Nanobody designs against a LuxR-related regulator from Dyadobacter

The starting design is a 125-residue nanobody that meets its target with all three CDR loops and part of its framework. The target is a LuxR C-terminal-related transcriptional regulator from Dyadobacter, possibly just one domain of it. All structures and binding outcomes here are predicted by computer, not measured.

Target sequence: MPDFTESEENASLSDSPVTELTFREWEVLLLISEDRGNKDIAVITSLKIESIRSMRNRIGDKLMLKGHNTLAQFARQHRRALRQLFQVLFLPRRCQ

Starting nanobody: QVQLVESGGGVVQTGDSLMLSCTVSGHTSSIFLRGWFRQTPRKQREFVAAINTRSGRTIYGNSVKGRFTVSRDNAKNMVYLRMNSLKPEDTAVYFCAVFDFSLDPGDSDELKIYWGQGTQVTVSS

Structure prediction before any mutation:
């Protein structure tokens, strides 16, 4: 019988909250939530289109979202929560 | 409902260490991100640190990275903030926070943050 006990690093990936994404991955995720296609995302981020495809795969893996359309559906469905969390975690609060 | 109780604040000197604690209680099957914010009277709350209580991964604000450590004790349902090399700039009210949201399809798309009452940390020159 196979044993599916995983390492602590793999258990971290199985928990897959969006807070495990890098800043760059967050930017891509938010653009996906705005229904941007890969060409638009590549232009906006100044990355090659192949890099965008690779990042979408990594984002999907971290969030445990299988299939190409499941990431886009997830991002659109949670757009407001994702934007709010991104702002809280990464954008500087007003400080003058 | 979620309840947060902070402790461990106080007055210390520059260079000292201090540890804050937060007890988290209440039912939440989807809340796994917990953390710390701080606020001075003239600024909005600043993110300090967070930990995913299931994976153990941590995120730190740039101003505290390398000096502060967030940790957890899941058996006691507690989150800690160890603050080393304290500076007068670290003087603030520190708030424990939990982030309530779901990543599952069909669930709410709104982030809700539950806050504790805050605990004062004062760092003297």
């Amino acid at each position: 019988m196979p044993d599916f006990t995983e390492s602590e690093e793999n258990a971290s990936l199985s928990d897959s909250p969006v807070t495990e994404l890098t800043f760059r991955e967050w930017e891509v995720l938010l653009l996906i939530s705005e229904d941007r296609g890969n060409k638009d995302i590549a232009v906006i981020t100044s990355l090659k289109i192949e890099s965008i495809r690779s990042m979408r795969n990594r984002i999907g893996d971290k969030l445990m979202l299988k299939g190409h359309n499941t990431l886009a559906q997830f991002a659109r469905q949670h757009r407001r929560a994702l934007r709010q969390l991104f702002q809280v975690l990464f954008l500087p609060r007003r400080c003058q | 409902q979620v309840q947060l109780v902070e402790s461990g604040g106080g007055v210390v000197q520059t260079g000292d260490s201090l540890m804050l604690s937060c007890t988290v209680s209440g039912h939440t099957s989807s809340i796994f991100l917990r953390g710390w914010f701080r606020q001075t009277p003239r600024k909005q709350r600043e993110f300090v640190a967070a930990i995913n209580t299931r994976s153990g991964r941590t995120i730190y604000g740039n101003s505290v990275k390398g000096r502060f450590t967030v940790s957890r004790d899941n058996a006691k349902n507690m989150v800690y903030l160890r603050m080393n090399s304290l500076k007068p700039e670290d003087t603030a009210v520190y708030f424990c926070a939990v982030f309530d949201f779901s990543l599952d399809p069909g669930d709410s798309d709104e982030l809700k943050i539950y806050w504790g009452q805050g605990t004062q940390v004062t760092v003297s020159s």

Numbering runs sequentially along each chain rather than by an antibody scheme. CDR1 and CDR2 lie against the target's Asp15, Thr19 and Glu20. CDR3 covers the helical stretch from the target's His78 to Val88, while the framework meets its Val88, Leu89 and the loop beyond. Each design is made from the best design so far and compared with it, and replacements are always in the nanobody.

The first design changes Phe101 to Leu and Leu111 to Lys. Both CDR3 residues rest on the target's Leu85, and Leu111 also contacts its Gln84, partly through a backbone hydrogen bond. The result is a poorer predicted binder with no reliable placement. Losing a ring and putting a charge beside a leucine may both weaken the hydrophobic fit.

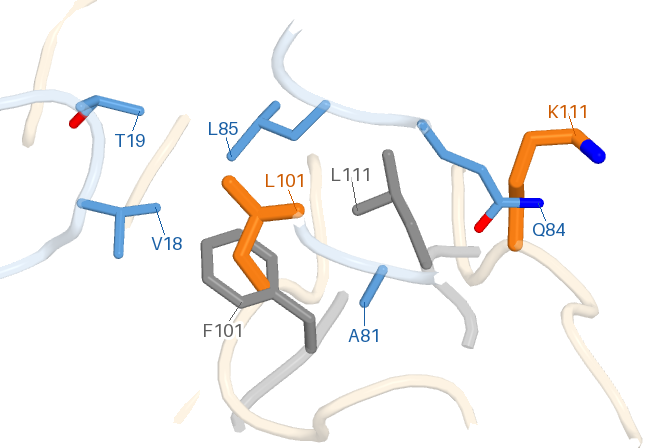
Leu111 to Lys and Phe101 to Leu are overlaid on the earlier pose near the target's Gln84 and Leu85, with old side chains gray, new ones orange and target residues blue. Throughout, dashed lines are the polar contacts of just the one model drawn; only those that persist from model to model count as bonds in the text.

The next design changes Ser55 to Thr in CDR2, and Leu103 to Pro, Asp104 to Ser and Leu111 to Ser in CDR3. Ser55 hydrogen-bonds to the target's Glu20, Leu103 lies against its Pro17 and Phe74, Asp104 grazes its His78, and Leu111 meets its Gln84 and Leu85. The predicted effect is negative, and the pose becomes uncertain. Giving up two leucines plausibly removes too much nonpolar contact.

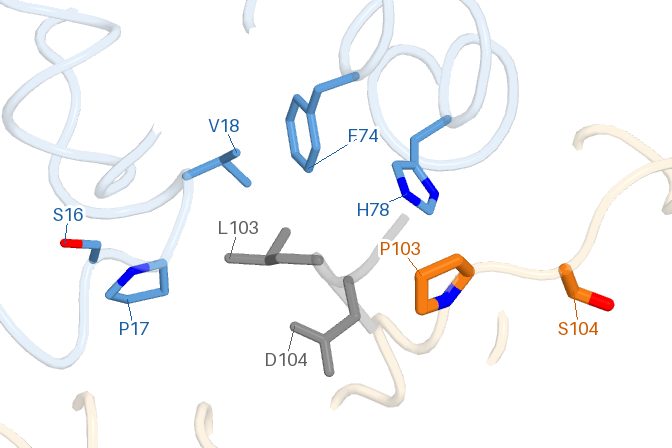
Leu103 to Pro and Asp104 to Ser are overlaid on the earlier pose near the target's Pro17, Phe74 and His78.

Two CDR3 neighbors change together, Ser108 to Glu and Asp109 to Trp. Ser108 only brushes the target's His78, while Asp109 contacts that histidine, forms a salt bridge with its Arg80 and shares a backbone hydrogen bond with its Ala81. This is a better predicted binder and becomes the best design so far. In a shifted pose, Glu108 takes over the salt bridge, and Trp109 lies against the histidine and hydrogen-bonds to it. Phe101 gains the target's Leu13 and Ala81, though Leu103 loses its Phe74. The pair seems to add aromatic surface while preserving the charge pairing.

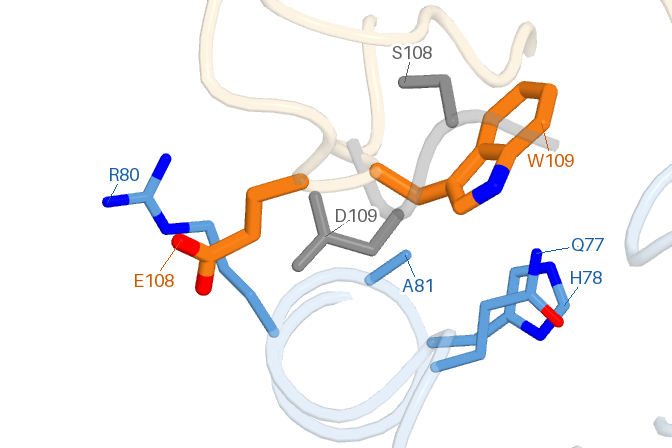
Asp109 to Trp and Ser108 to Glu appear beside the target's His78, Arg80 and Ala81.

With those replacements carried forward, a design changes Arg57 to Gln and Phe101 to Arg. Arg57, in CDR2, forms a salt bridge with the target's Glu20, and Phe101 sits on its Leu13 and Ala81. This is expected to hurt badly, and no dependable pose emerges. An ion pair is removed, and arginine is probably ill suited to the phenylalanine's nonpolar neighbors.

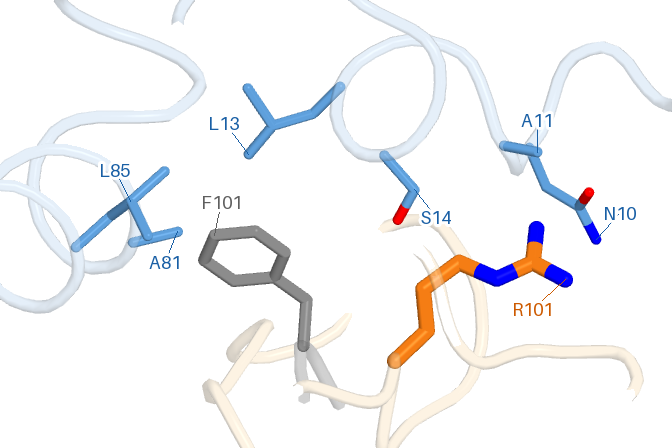
Phe101 to Arg is shown near the target's Leu13, Ala81 and Leu85.

Another design changes Arg34 to Lys in CDR1, Arg54 to Lys in CDR2 and Asp107 to Val in CDR3. Only Arg54 has a steady contact, a salt bridge with the target's Asp15. Predicted binding is about the same, so the replacements are not kept. Lys54 only skims the aspartate and Asp104 loses a salt bridge to the target's Arg80, but a hydrogen bond gained between Ser55 and its Glu20 may compensate.

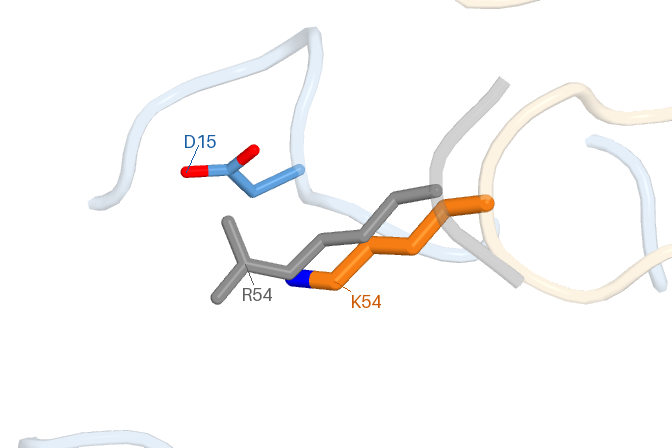
Arg54 to Lys is drawn with the target's Asp15.

Next come Arg57 to Lys and Glu108 to Tyr, at residues that form salt bridges with the target's Glu20 and Arg80, respectively. This design is less likely to bind, by the model, and has no settled pose. Lysine keeps its charge while tyrosine has none, so the lost acid is a reasonable, unproven suspect.

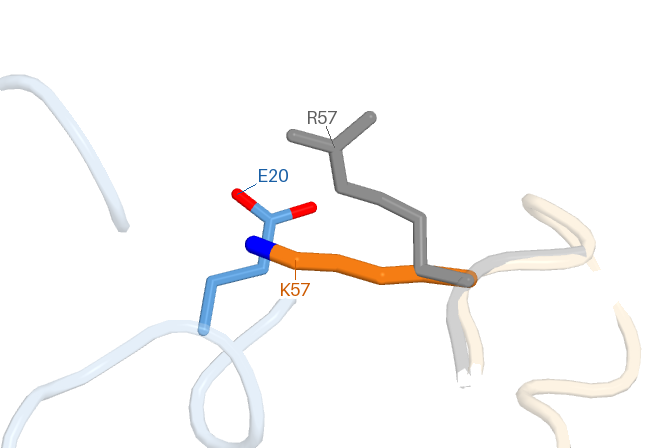
Arg57 to Lys is overlaid on the earlier pose beside the target's Glu20.

A design within CDR3 changes Asp104 to Ser, Gly106 to Asp, Glu108 to Thr and Lys112 to Glu. Asp104 and Glu108 both pair with the target's Arg80, and the other two have no steady partner. The predicted effect is neutral, and the best design so far stands. The pose shifts, Ser104 and Thr108 make only glancing contact, and Asp106 forms a new salt bridge with the arginine. Apparently the acid can come from more than one place in the loop.

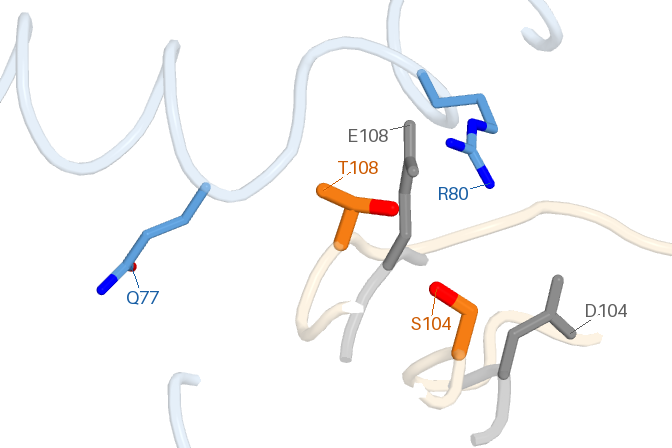
Glu108 to Thr and Asp104 to Ser appear near the target's Gln77 and Arg80.

The following design combines Ser30 to Tyr and Phe32 to Val in CDR1 with Arg57 to Gly. Ser30 grazes the target's Ser14, Phe32 rests on its Ser14 and Leu85, and Arg57 pairs with its Glu20. It is about as likely to bind, by the model, and is set aside. Tyr30 makes a backbone hydrogen bond with the target's Ser14, Val32 still touches that serine, and Leu33 and Phe101 pick up its Leu85. These gains may offset the lost salt bridge, which looks dispensable in this setting.

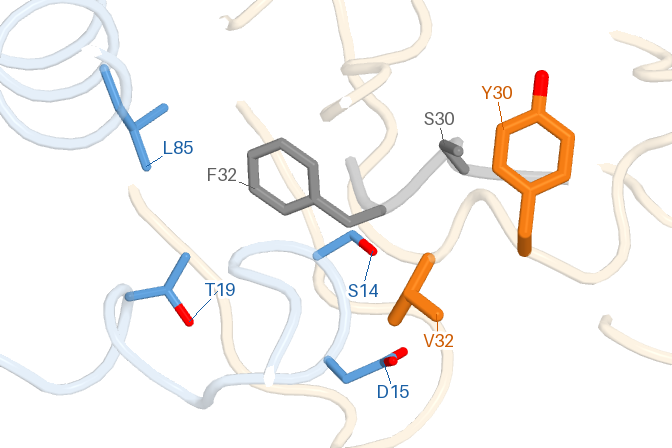
Phe32 to Val and Ser30 to Tyr are shown with the target's Ser14, Asp15 and Leu85.

Ser30 to Lys, Ile59 to Leu, Phe101 to Glu and Leu111 to Thr span all three loops. In order, the old residues touch the target's Ser14 (lightly), Thr19, Leu13 and Ala81, and Gln84 and Leu85. The replacements are expected to hurt, and the model cannot place the nanobody with confidence. Polar side chains at 101 and 111 probably suit the hydrophobic patch poorly.

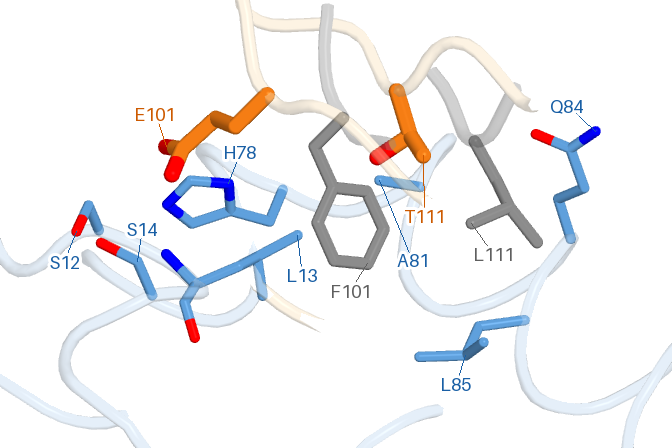
Phe101 to Glu and Leu111 to Thr appear near the target's Leu13, Ala81, Gln84 and Leu85.

Another design changes Arg54 to Ser, Phe99 to Ser and Leu111 to Ile. Arg54 pairs with the target's Asp15, Phe99 in CDR3 covers its Leu85 and Val88, and Leu111 meets its Gln84 and Leu85. It is a much poorer predicted binder, without a trustworthy pose. The serines give up a charge and a nonpolar surface, and isoleucine's branching may fit differently from leucine's.

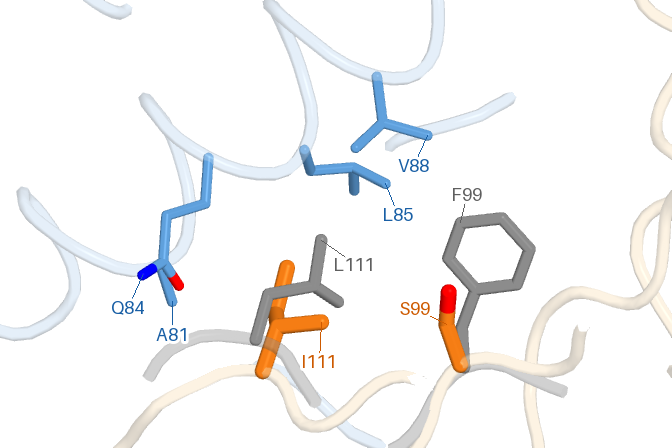
Leu111 to Ile and Phe99 to Ser are drawn with the target's Gln84, Leu85 and Val88.

Ser30 to Ile and Glu108 to Asn alter a faint contact with the target's Ser14 and a salt bridge with its Arg80. The predicted effect is strongly negative, leaving the pose unresolved. Unlike the Thr108 design, this one supplies no substitute acid, which may matter, although Ile30 could also contribute.

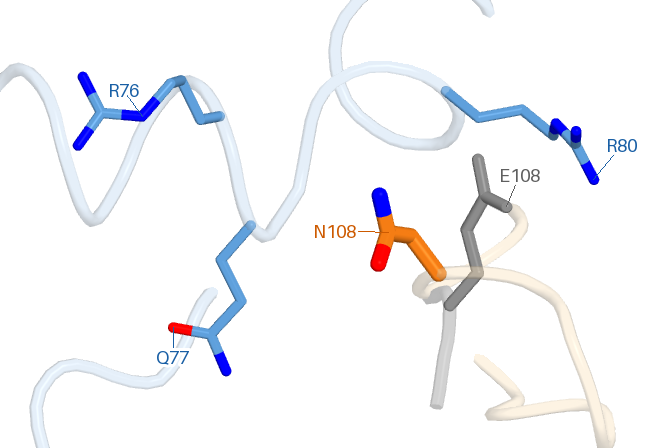
Glu108 to Asn is shown near the target's Gln77 and Arg80.

A further design shortens side chains in CDR3: Phe101 to Val, Glu110 to Asp and Leu111 to Ser. Phe101 touches the target's Leu13 and Ala81, Glu110 pairs with its Arg80, and Leu111 lies on its Gln84 and Leu85. This design is far less likely to bind, by the model, which finds no convincing arrangement. The shorter residues may fail to reach their partners.

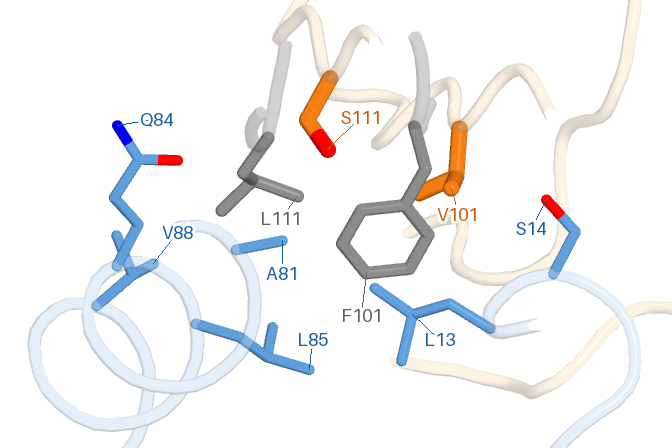
Leu111 to Ser and Phe101 to Val are overlaid on the earlier pose near the target's Leu13, Gln84 and Leu85.

The next replacements are Leu33 to Phe, Arg54 to Ser, Arg57 to Val and Glu110 to Tyr. Leu33, in CDR1, rests on the target's Thr19, and the others form salt bridges with its Asp15, Glu20 and Arg80. This makes a poorer predicted binder. Phe33, Val57 and Tyr110 still touch the same partners, but Ser54 loses contact and all three salt bridges go. Packing alone seems not to make up for them.

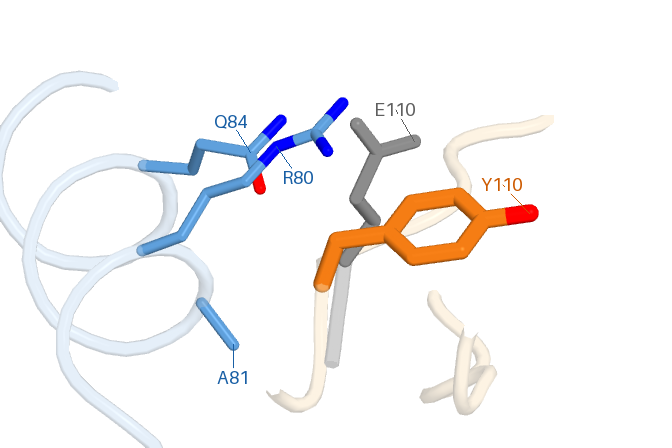
Glu110 to Tyr appears beside the target's Arg80, Ala81 and Gln84.

Arg57 to Gly returns alongside Leu111 to Phe, changing the partner of the target's Glu20 and the leucine on its Gln84 and Leu85. The pair is expected to hurt greatly, and no firm pose is found. Gly57 was tolerated in different company, so suspicion falls on a ring too bulky for position 111.

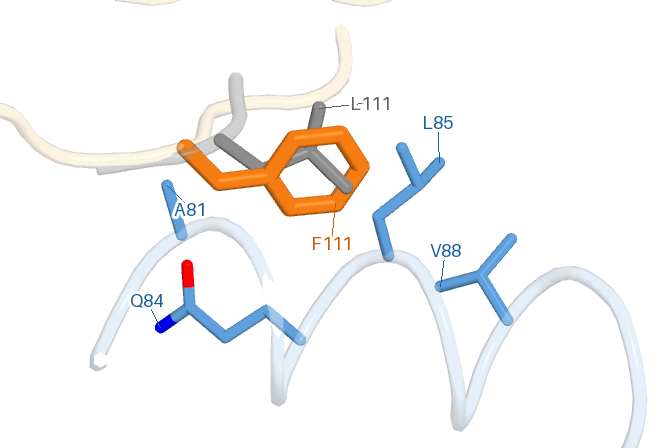
Leu111 to Phe is drawn with the target's Gln84, Leu85 and Val88.

Another design changes Phe32 to Tyr, Phe99 to Leu and Gly106 to Ser. Both phenylalanines touch the target's Leu85, with Phe32 also on its Ser14 and Phe99 on its Val88, while Gly106 has no steady contact. The predicted effect is positive, making this the best design so far. Tyr32 now lies against the target's Asp15, Leu99 only brushes its Leu85, and Ser106 stays free. Elsewhere, Phe101 gains the target's Leu85, Asn52 hydrogen-bonds to the backbone of its Ser14, and Arg57 reaches its Pro17. The benefit may lie in this repacking.

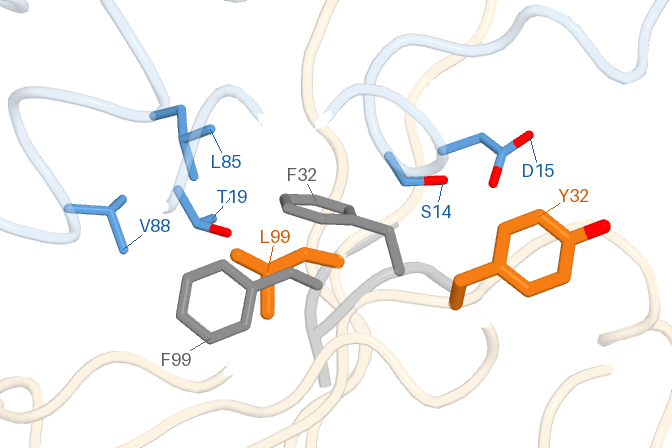
Phe32 to Tyr and Phe99 to Leu appear with the target's Asp15, Leu85 and Val88.

From that design come Tyr32 to Pro, Arg34 to Lys, Phe101 to Leu and Asp104 to Asn. Tyr32 touches the target's Asp15, Arg34 has no steady partner, Phe101 spans its Leu13, Ser14, Ala81 and Leu85, and Asp104 pairs with its Arg80. The result is less likely to bind, by the model. Pro32 touches the target's Ser14, and Asn104 loses contact. Leu101 keeps the target's Leu13 and makes backbone hydrogen bonds with its Ser12 and Ser14, but loses its Ala81 and Leu85. Leucine may be too small to bridge both helices.

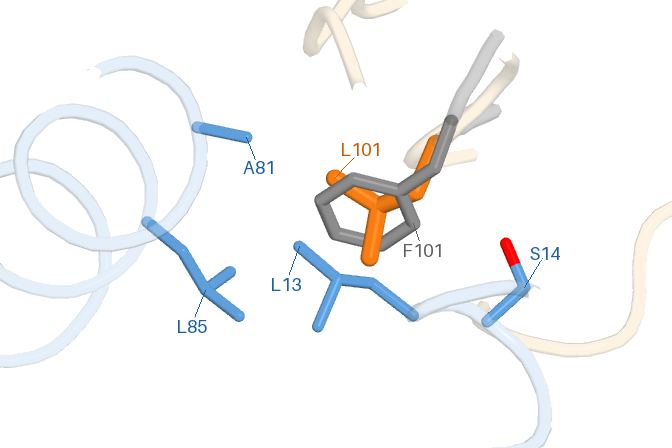
Phe101 to Leu is shown among the target's Leu13, Ser14, Ala81 and Leu85.

A further design changes Arg34 to Lys, Arg54 to Lys, Asp100 to Arg and Asp104 to Asn. Arg54 and Asp104 form salt bridges with the target's Asp15 and Arg80, while Arg34 and CDR3's Asp100 have no steady partners. This is a much better predicted binder and becomes the best design so far. Lys54 keeps its salt bridge, Asn104 grazes the arginine, and Lys34 and Arg100 stay off the target. The pose shifts: Tyr32 leaves the target's Asp15 for its Thr19 and a hydrogen bond to the backbone of its Ser16, and framework Lys43 gains a backbone hydrogen bond with its Cys95. Only Arg100 is untried in earlier designs, but it is not tested alone, and the replaced residues' contacts do not explain the gain.

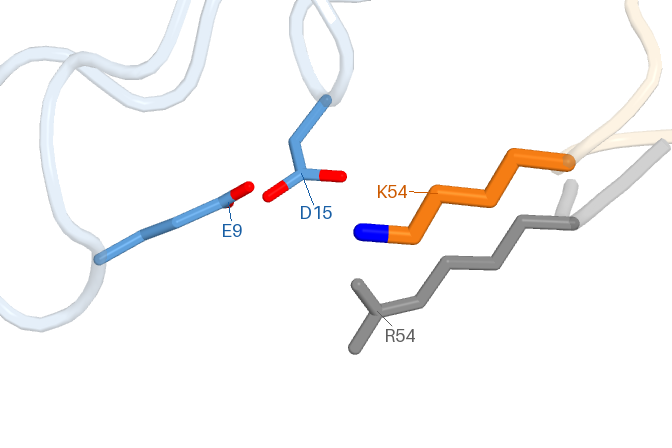
Arg54 to Lys is drawn with the target's Glu9 and Asp15.

That design is the best overall, with a confidently modelled interface and far better predicted binding than the start. It carries Tyr32, Lys34, Lys54, Leu99, Arg100, Asn104, Ser106, Glu108 and Trp109.

Final nanobody: QVQLVESGGGVVQTGDSLMLSCTVSGHTSSIYLKGWFRQTPRKQREFVAAINTKSGRTIYGNSVKGRFTVSRDNAKNMVYLRMNSLKPEDTAVYFCAVLRFSLNPSDEWELKIYWGQGTQVTVSS

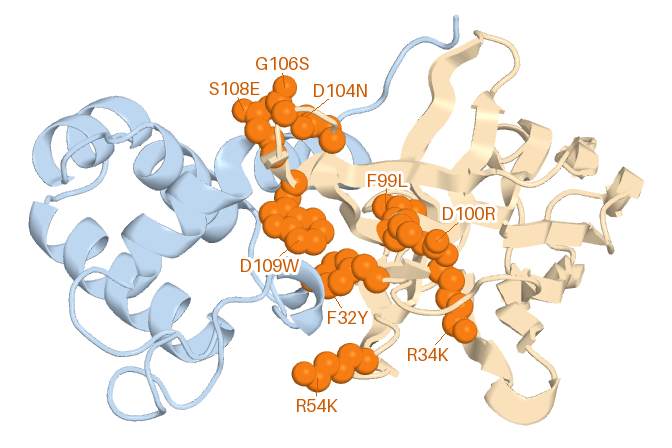
The final complex shows the target in pale blue and the nanobody in pale orange, with side chains that differ from the start as orange spheres.

The predictions favor a hydrophobic center in CDR3: Phe101 on the target's Leu13 and Ala81, Trp109 on its Leu13 and His78, and Leu111 on its Gln84, Leu85 and Val88. Around it, they favor an acid for the target's Arg80, supplied in the end by Glu110, and positive side chains at 54 and 57 for its Asp15 and Glu20, though 57 can tolerate losing its charge. Tyr32 offers both a ring and a hydrogen bond beside the target's Ser14, Ser16 and Thr19. Framework Phe37 and Phe47 cover the target's Val88 and Leu89, while Lys43 and Arg45 bond to the backbone of the following loop, though none of these was varied.

The changes to avoid are replacing Phe101 or Leu111, even with other hydrophobic residues, and removing several salt bridges without substitutes. Every design that alters 101 or 111 is a poorer predicted binder, although those replacements always come with others, so the role of each remains an inference.